The target was zinc finger CCCH domain-containing protein 19 (NERD) from Arabidopsis thaliana.

Target sequence (residues cited without a prefix): SDETMEWASKELLDLVVHMRRGDRSFLPMLEVQTLLLAYIKRYNLRDPRRKSQVICDSRLQNLFGKSHVGHFEMLNLLDSHFLK

Starting antibody Fv (heavy and light chains, prefixed H: and L:, each numbered sequentially): VH: QVQLVESGGGVVQPGRSLRLSCTASGFTFNDYGMMWVRQAPGKGLEWVAALSDDGREKYYADSVKGRFTISRDNSKNILFLQMDSLRLEDTAVYYCARDDMADSFDYWGQGTLVTFSS VL: DIQMTQSPSSVSASVGDRVTITCRASNGIYDWLAWYQQKPGKAPKLLIYSASSLQSGVPSRFSGSGSGSDFTLTISSLQPEDFATYYCQQTNTTPVTFGGGTKVEHK

This is the structural model for those sequences.
Amino acid sequence: SDETMEWASKELLDLVVHMRRGDRSFLPMLEVQTLLLAYIKRYNLRDPRRKSQVICDSRLQNLFGKSHVGHFEMLNLLDSHFLK
Amino acid sequence: QVQLVESGGGVVQPGRSLRLSCTASGFTFNDYGMMWVRQAPGKGLEWVAALSDDGREKYYADSVKGRFTISRDNSKNILFLQMDSLRLEDTAVYYCARDDMADSFDYWGQGTLVTFSS
Amino acid sequence: DIQMTQSPSSVSASVGDRVTITCRASNGIYDWLAWYQQKPGKAPKLLIYSASSLQSGVPSRFSGSGSGSDFTLTISSLQPEDFATYYCQQTNTTPVTFGGGTKVEHK
Repeated sequence: SDETMEWASKELLDLVVHMRRGDRSFLPMLEVQTLLLAYIKRYNLRDPRRKSQVICDSRLQNLFGKSHVGHFEMLNLLDSHFLK
Repeated sequence: QVQLVESGGGVVQPGRSLRLSCTASGFTFNDYGMMWVRQAPGKGLEWVAALSDDGREKYYADSVKGRFTISRDNSKNILFLQMDSLRLEDTAVYYCARDDMADSFDYWGQGTLVTFSS
Repeated sequence: DIQMTQSPSSVSASVGDRVTITCRASNGIYDWLAWYQQKPGKAPKLLIYSASSLQSGVPSRFSGSGSGSDFTLTISSLQPEDFATYYCQQTNTTPVTFGGGTKVEHK
């Protein structure tokens, strides 16, 4: 049977599956944003000096292509990872 | 001690422009994102705009997009809101607030009032 | 956009009463919720962040609870200085949105 294209990039799905314990079901942008911020809090990725900056771990660096990313900048970067 | 002081409010005519300033002291201004939040008389709080710590990322509420411009001068510790094409519905006290990435606005100024004359 | 619905819109209470204010988000927001107090003619003051964390300098009679979409601010024993309007806020997605407010006033 034909494979159906996923709703998100491999990098975004990796984050979603990790945070949702294997569940890869579609999430709208708003829910992905909330999940991403939960991820940042869970792994303590906020820059202690530059309060608006996130220090990307390996997963977020694969997703955003940057070592540091702004809180609202992440929202802009997520759009290209939605394939539907 | 952290202080935020807004200025530049006043009485204007619809369609005119006004520039608000927020002077920051008592913290490393360049390390924080900043916000403008407004409150119409007798009404609740409405977020207006956000600005990243380096001033490069700007975000606006739909009600002000295209008319308002947020900016900052990190050498002088000042946040700005340039308000063009002002409308009667922009009547409010305008607050600046410091964005704390712990999901809150932890310090607020005392506000500056924008109103209209006929 | 995430809509924040506060209830009740007002509460008449006496000093010493336990006051409970609720806030509901139109979408799940995990614990990304803050509570503010505002007195007439004054700026808002942060009370609670991350749904349940007490801001430094805020009396322990204030507490926050909830996660997901349903949140509560509780004042365990109302003091004279607690008559004010209270707002909830989600802070981690744009547009940033506030609840409509709850006025706590003297009976």

All structures and binding effects described here were predicted by computation rather than measured in a laboratory.

## Round 1: H:Met101 and L:Tyr30

The paired edit H:p.Met101Arg/L:p.Tyr30His outperformed the starting design in silico and became the template, the best design so far and the basis for further edits. In CDR-H3, H:Met101 had rested against Arg46, Lys51 and Ser52, with its backbone hydrogen-bonded to Arg46. Arginine retained only the Lys51 contact but added a backbone-to-backbone hydrogen bond with that residue. In CDR-L1, histidine lay against Ala38, as tyrosine had. The new bond may have helped, although neither edit was tested alone.

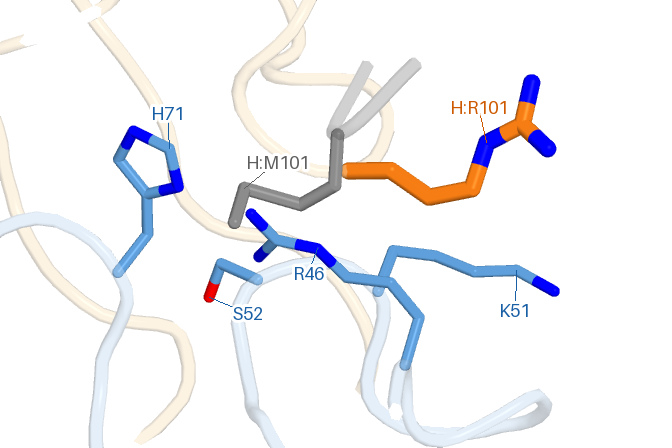
H:p.Met101Arg beside Arg46, Lys51, Ser52 and His71, with the old side chain in gray, the new one in orange and target residues in blue. Here and below, any dashes link polar atoms that lie close in one sampled model; some don't hold up in repeat predictions, and the text doesn't count them.

## Round 2: Phenylalanine at L:96

With L:p.Val96Phe, the design underperformed the template by a wide computed margin. L:Val96, in CDR-L3, had touched the ring of Phe72 on a target helix. The variant could not be placed reliably on the target, so crowding by the larger side chain was only a possible explanation.

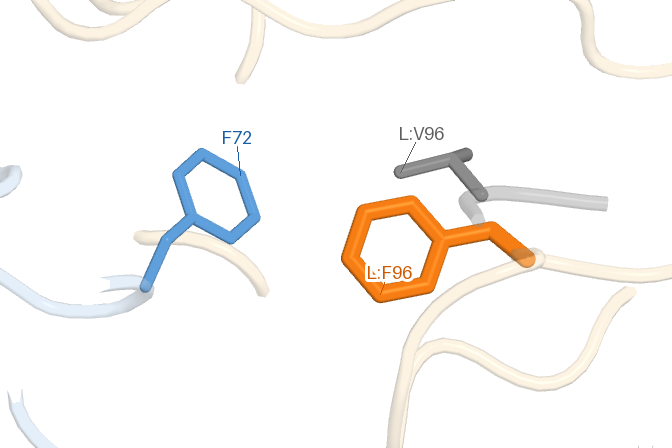
L:p.Val96Phe shown with the target's Phe72.

## Round 3: Tyrosine at L:96

L:p.Val96Tyr also greatly underperformed in silico. Valine's contact with Phe72 again gave way to a model with no dependable binding geometry. Since the outcome was alike with or without a hydroxyl group, the bulky, rigid ring was the likelier problem.

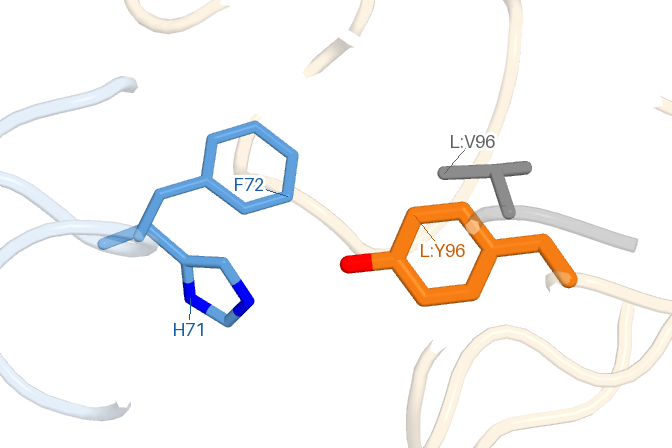
L:p.Val96Tyr shown with His71 and Phe72 of the target.

## Round 4: Leucine at L:96

The edit L:p.Val96Leu roughly matched the template in silico, and valine was retained. Leucine preserved the contact with Phe72. Elsewhere, Arg46 formed a salt bridge with H:Asp103 but also came near the positive charge of H:Arg101. Taken together, the variants suggested that L:96 tolerated a somewhat larger aliphatic side chain, though not an aromatic one.

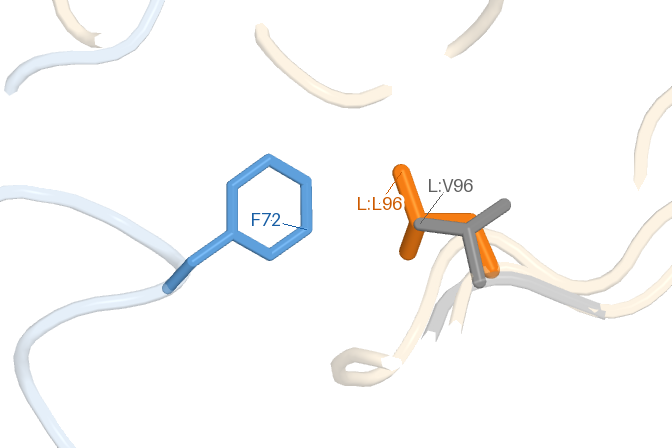
L:p.Val96Leu next to the target's Phe72.

## Round 5: Tryptophan at H:32

H:p.Tyr32Trp outperformed the template by a large margin in silico and was carried forward. Both the old and the new ring at this CDR-H1 position lay against Lys51, in a target loop. The broader indole plausibly offered more surface to the lysine's aliphatic stem, and tryptophan is generally a good partner for cations. The H:Asp103 salt bridge to Arg46 also appeared, with H:Arg101 nearby, but the same arrangement had brought no net gain in round 4.

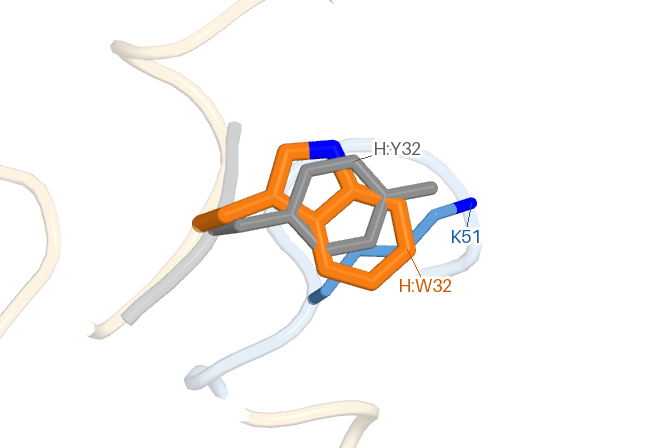
H:p.Tyr32Trp next to the target's Lys51.

## Round 6: Histidine at H:57

Computed performance was essentially unchanged by H:p.Glu57His, which was not adopted. H:Glu57, in CDR-H2, had pressed against Glu73, placing negative charges close together. Histidine kept the contact without that repulsion. Meanwhile, L:Ile2 reached Leu30, and a hydrogen bond to Gln33 passed from the L:Asn92 backbone to L:Thr93. H:Ala102 and L:Val96 both lost touch with Phe72, which may have offset any electrostatic relief.

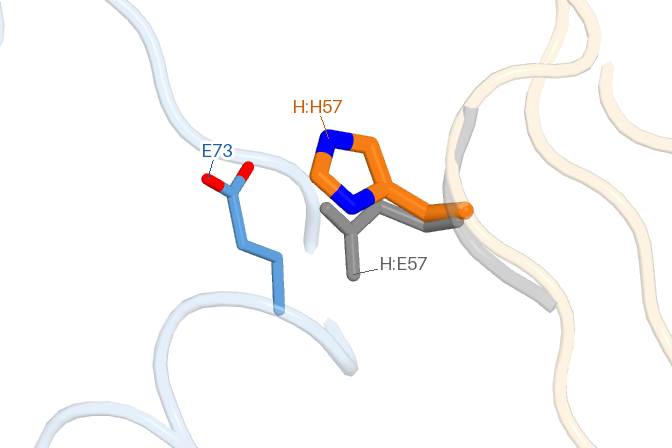
H:p.Glu57His shown with the target's Glu73.

## Round 7: Aspartate at H:57

The variant carrying H:p.Glu57Asp underperformed the template in silico. The shorter acid no longer nestled against Glu73, yet its charge remained close, so it apparently kept the penalty while giving up the packing. H:Ala102 also parted from Phe72, and L:Asn92 lost its backbone bond to Gln33. New light-chain contacts with Leu30 and Thr34 evidently did not compensate.

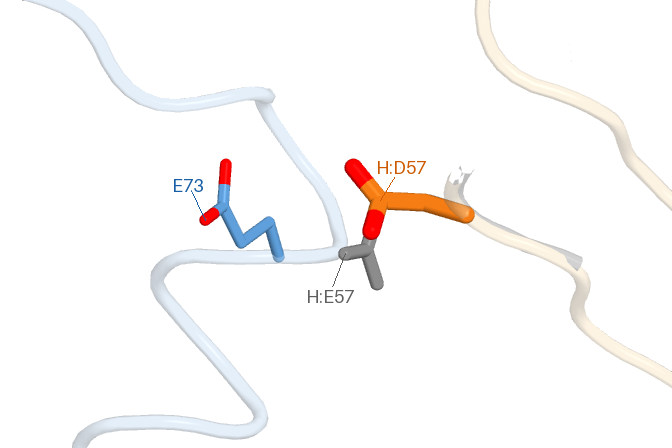
H:p.Glu57Asp beside Glu73 of the target.

## Round 8: Tyrosine at H:33

Introducing H:p.Gly33Tyr caused the design to underperform severely in silico. Glycine at this CDR-H1 position had only grazed Ser52, whereas tyrosine lay against Ser52 and Phe72 and hydrogen-bonded to Gln53. However, H:Asp31 lost its packing and salt bridge with Arg49, and the charge of H:Arg101 approached that of Lys51. The added bulk seemed to disturb interactions worth more than those it created.

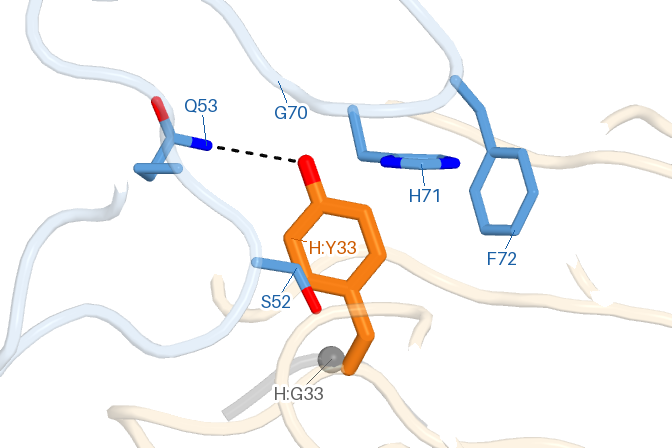
H:p.Gly33Tyr among the target's Ser52, Gln53, Gly70, His71 and Phe72.

## Round 9: Asparagine at H:57

H:p.Glu57Asn slightly outperformed the template in silico and was incorporated into it. The neutral amide made only marginal contact with Glu73 and removed the pairing of like charges. Unlike histidine, it did so without the loss of contacts elsewhere, which could account for its small advantage.

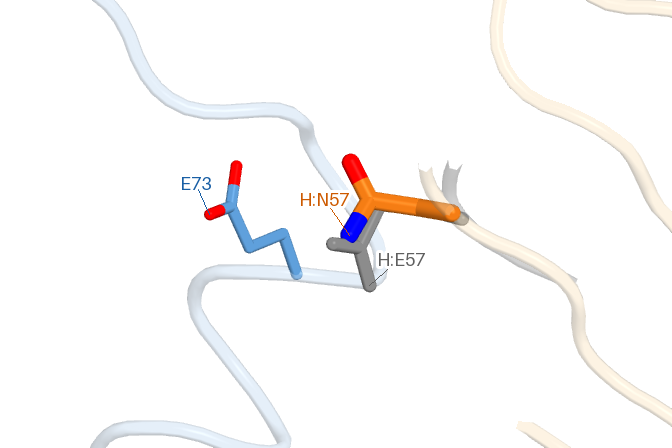
H:p.Glu57Asn shown with the target's Glu73.

## Round 10: L:Ser50 and L:Asn92

Together, L:p.Ser50Trp/L:p.Asn92Phe heavily underperformed the new template in silico. L:Ser50 in CDR-L2 had hydrogen-bonded to Lys41, and L:Asn92 in CDR-L3 to Thr34. Large aromatic groups were probably poor substitutes for these small polar ones, but the modelled complex was too uncertain to show what happened, and neither edit could be blamed individually.

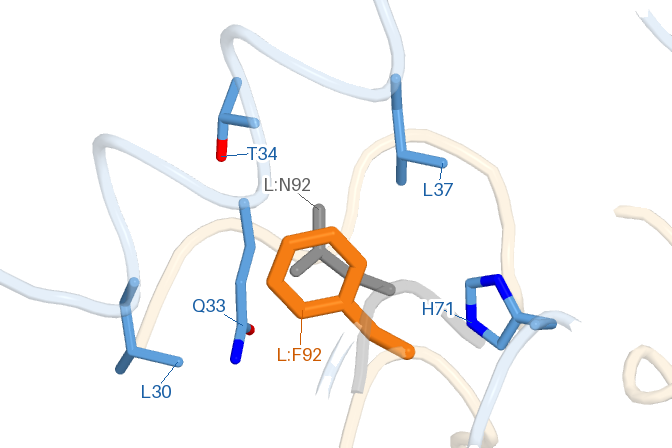
L:p.Asn92Phe with the target's Leu30, Gln33, Thr34, Leu37 and His71.

## Round 11: H:Arg101 and L:Ile29

The combination H:p.Arg101Phe/L:p.Ile29Val greatly underperformed in silico. In the template, H:Arg101 lay against Arg46 and Lys51 and bonded to both through its backbone, despite the like charge of Arg46. Phenylalanine instead contacted Ile40, Arg46, Ser52, Val54 and His71, without those bonds, and the salt bridge from H:Asp31 to Arg49 disappeared. At L:29, in CDR-L1, either side chain scarcely reached Thr34. The heavy-chain edit was thus the more plausible cause, although it was not isolated.

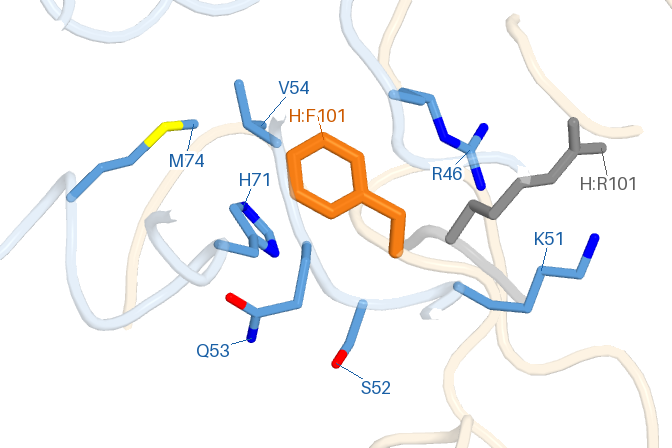
H:p.Arg101Phe with target residues including Arg46, Lys51, Ser52, Val54 and His71.

## Round 12: H:Arg101 and L:Thr94

In silico, H:p.Arg101Trp/L:p.Thr94Phe underperformed the template by a wide margin. Tryptophan touched a broad patch including Leu37, Ile40, Val54 and Met74, and hydrogen-bonded to the backbones of Gly70 and His71. In CDR-L3, phenylalanine kept threonine's contact with Phe72 and added Leu75. The antibody shifted on the target, however, and H:Asp31 lost its hold on Arg49 and the Lys51 backbone. Extra hydrophobic contact apparently could not replace the original grip on this loop.

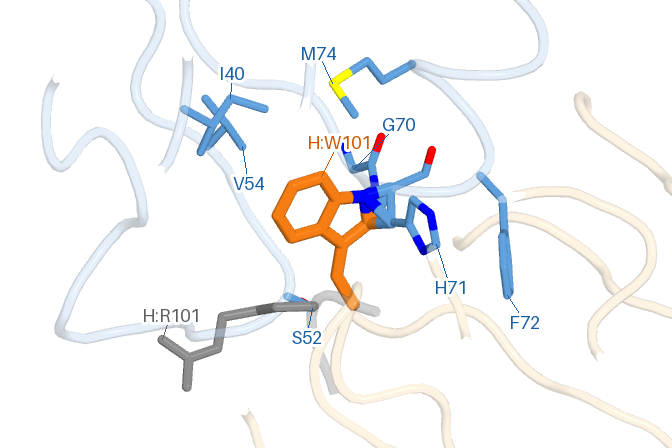
H:p.Arg101Trp, with the old binder superimposed on the new pose, among target residues including Ile40, Val54, Gly70, His71 and Met74.

## Round 13: L:Asp31 and L:Ser50

The design bearing L:p.Asp31Gln/L:p.Ser50Asn underperformed drastically in silico. Both original residues had engaged Lys41, L:Asp31 through packing and a salt bridge, and L:Ser50 through a hydrogen bond. No trustworthy arrangement of the complex emerged for the variant. Neutral amides cannot form a salt bridge, so poorer recognition of Lys41 was a reasonable but unconfirmed explanation.

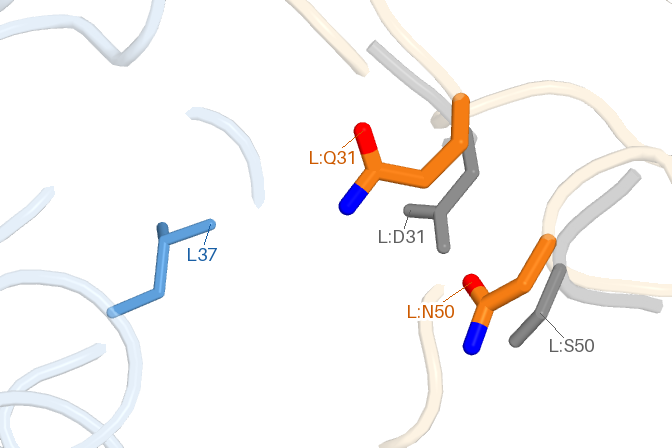
L:p.Asp31Gln/L:p.Ser50Asn shown with the target's Leu37, the old binder overlaid on the new pose.

## Round 14: H:Asp54 and H:Arg101

H:p.Asp54Tyr/H:p.Arg101Asp substantially underperformed in silico, falling far below the template. In CDR-H2, tyrosine exchanged the aspartate's salt bridge with Arg50 for packing against Arg50 and Gln53 and a hydrogen bond to Ser52. H:Asp101 touched Arg50 and bonded to Ser52 and the Lys51 backbone, but lacked arginine's contacts with Arg46. The binding orientation changed, separating H:Asp31 from Arg49 and bringing H:Asp53 near the like charge of Glu73. Although an acid might seem suited to this basic loop, the accompanying rearrangement probably outweighed any benefit.

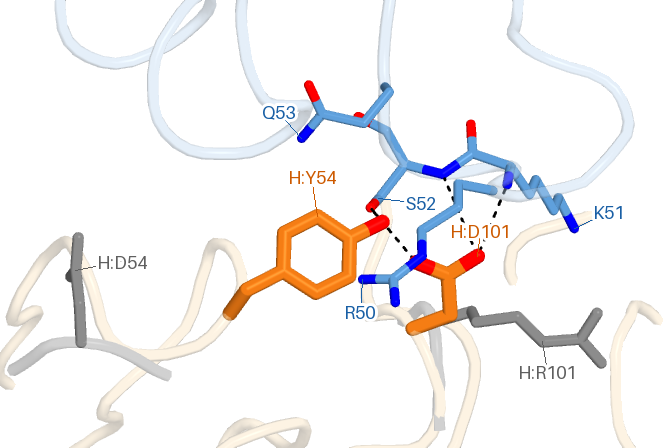
H:p.Asp54Tyr/H:p.Arg101Asp beside the target's Arg50, Lys51, Ser52 and Gln53, with the old binder superimposed on the new pose.

## The resulting design and the target's preferences

The best design was the template established in round 9, carrying H:p.Tyr32Trp/H:p.Glu57Asn/H:p.Met101Arg/L:p.Tyr30His. It far outperformed the starting antibody in silico, and its interface was predicted with confidence.

Its sequence was: VH: QVQLVESGGGVVQPGRSLRLSCTASGFTFNDWGMMWVRQAPGKGLEWVAALSDDGRNKYYADSVKGRFTISRDNSKNILFLQMDSLRLEDTAVYYCARDDRADSFDYWGQGTLVTFSS VL: DIQMTQSPSSVSASVGDRVTITCRASNGIHDWLAWYQQKPGKAPKLLIYSASSLQSGVPSRFSGSGSGSDFTLTISSLQPEDFATYYCQQTNTTPVTFGGGTKVEHK

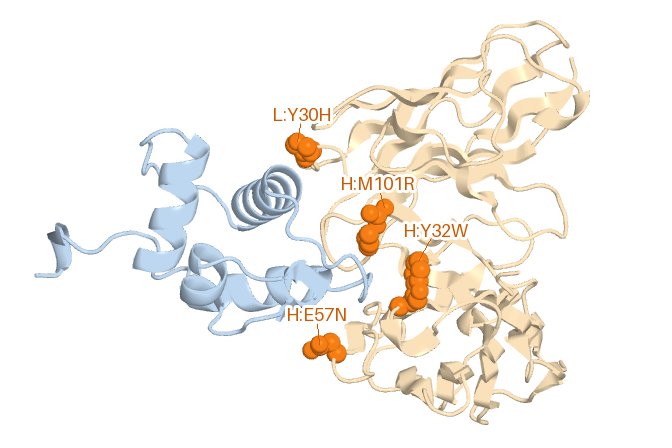
The whole final complex, with the target in pale blue, the binder in pale orange and side chains that differ from the start as orange spheres.

Overall, the predictions favored a binder that met the target's basic residues with acids: H:Asp31 at Arg49, H:Asp53 and H:Asp54 at Arg50, H:Asp103 at Lys41 and Arg46, and L:Asp31, supported by L:Ser50, at Lys41. Tryptophan at H:32, against Lys51, gave the clearest gain from a single edit. Designs with arginine at H:101, backbone-bonded to the same loop, were preferred, although that position was never varied alone. Along the helices, the best model surrounded Phe72 with H:Met35, H:Tyr59, H:Ala102, L:Thr94 and an aliphatic residue at L:96, and laid L:Trp32 across Leu37, Lys41 and His71. It also placed small neutral amides at L:92, by Thr34, and at H:57, by Glu73.

The predictions disfavored aromatic rings at L:96, tyrosine in place of H:Gly33 and an acid, particularly aspartate, at H:57. They also went against paired edits that replaced the polar partners of Lys41 or put an aromatic or acidic residue at H:101. Added packing was never favored when it came at the expense of the salt bridge between H:Asp31 and Arg49.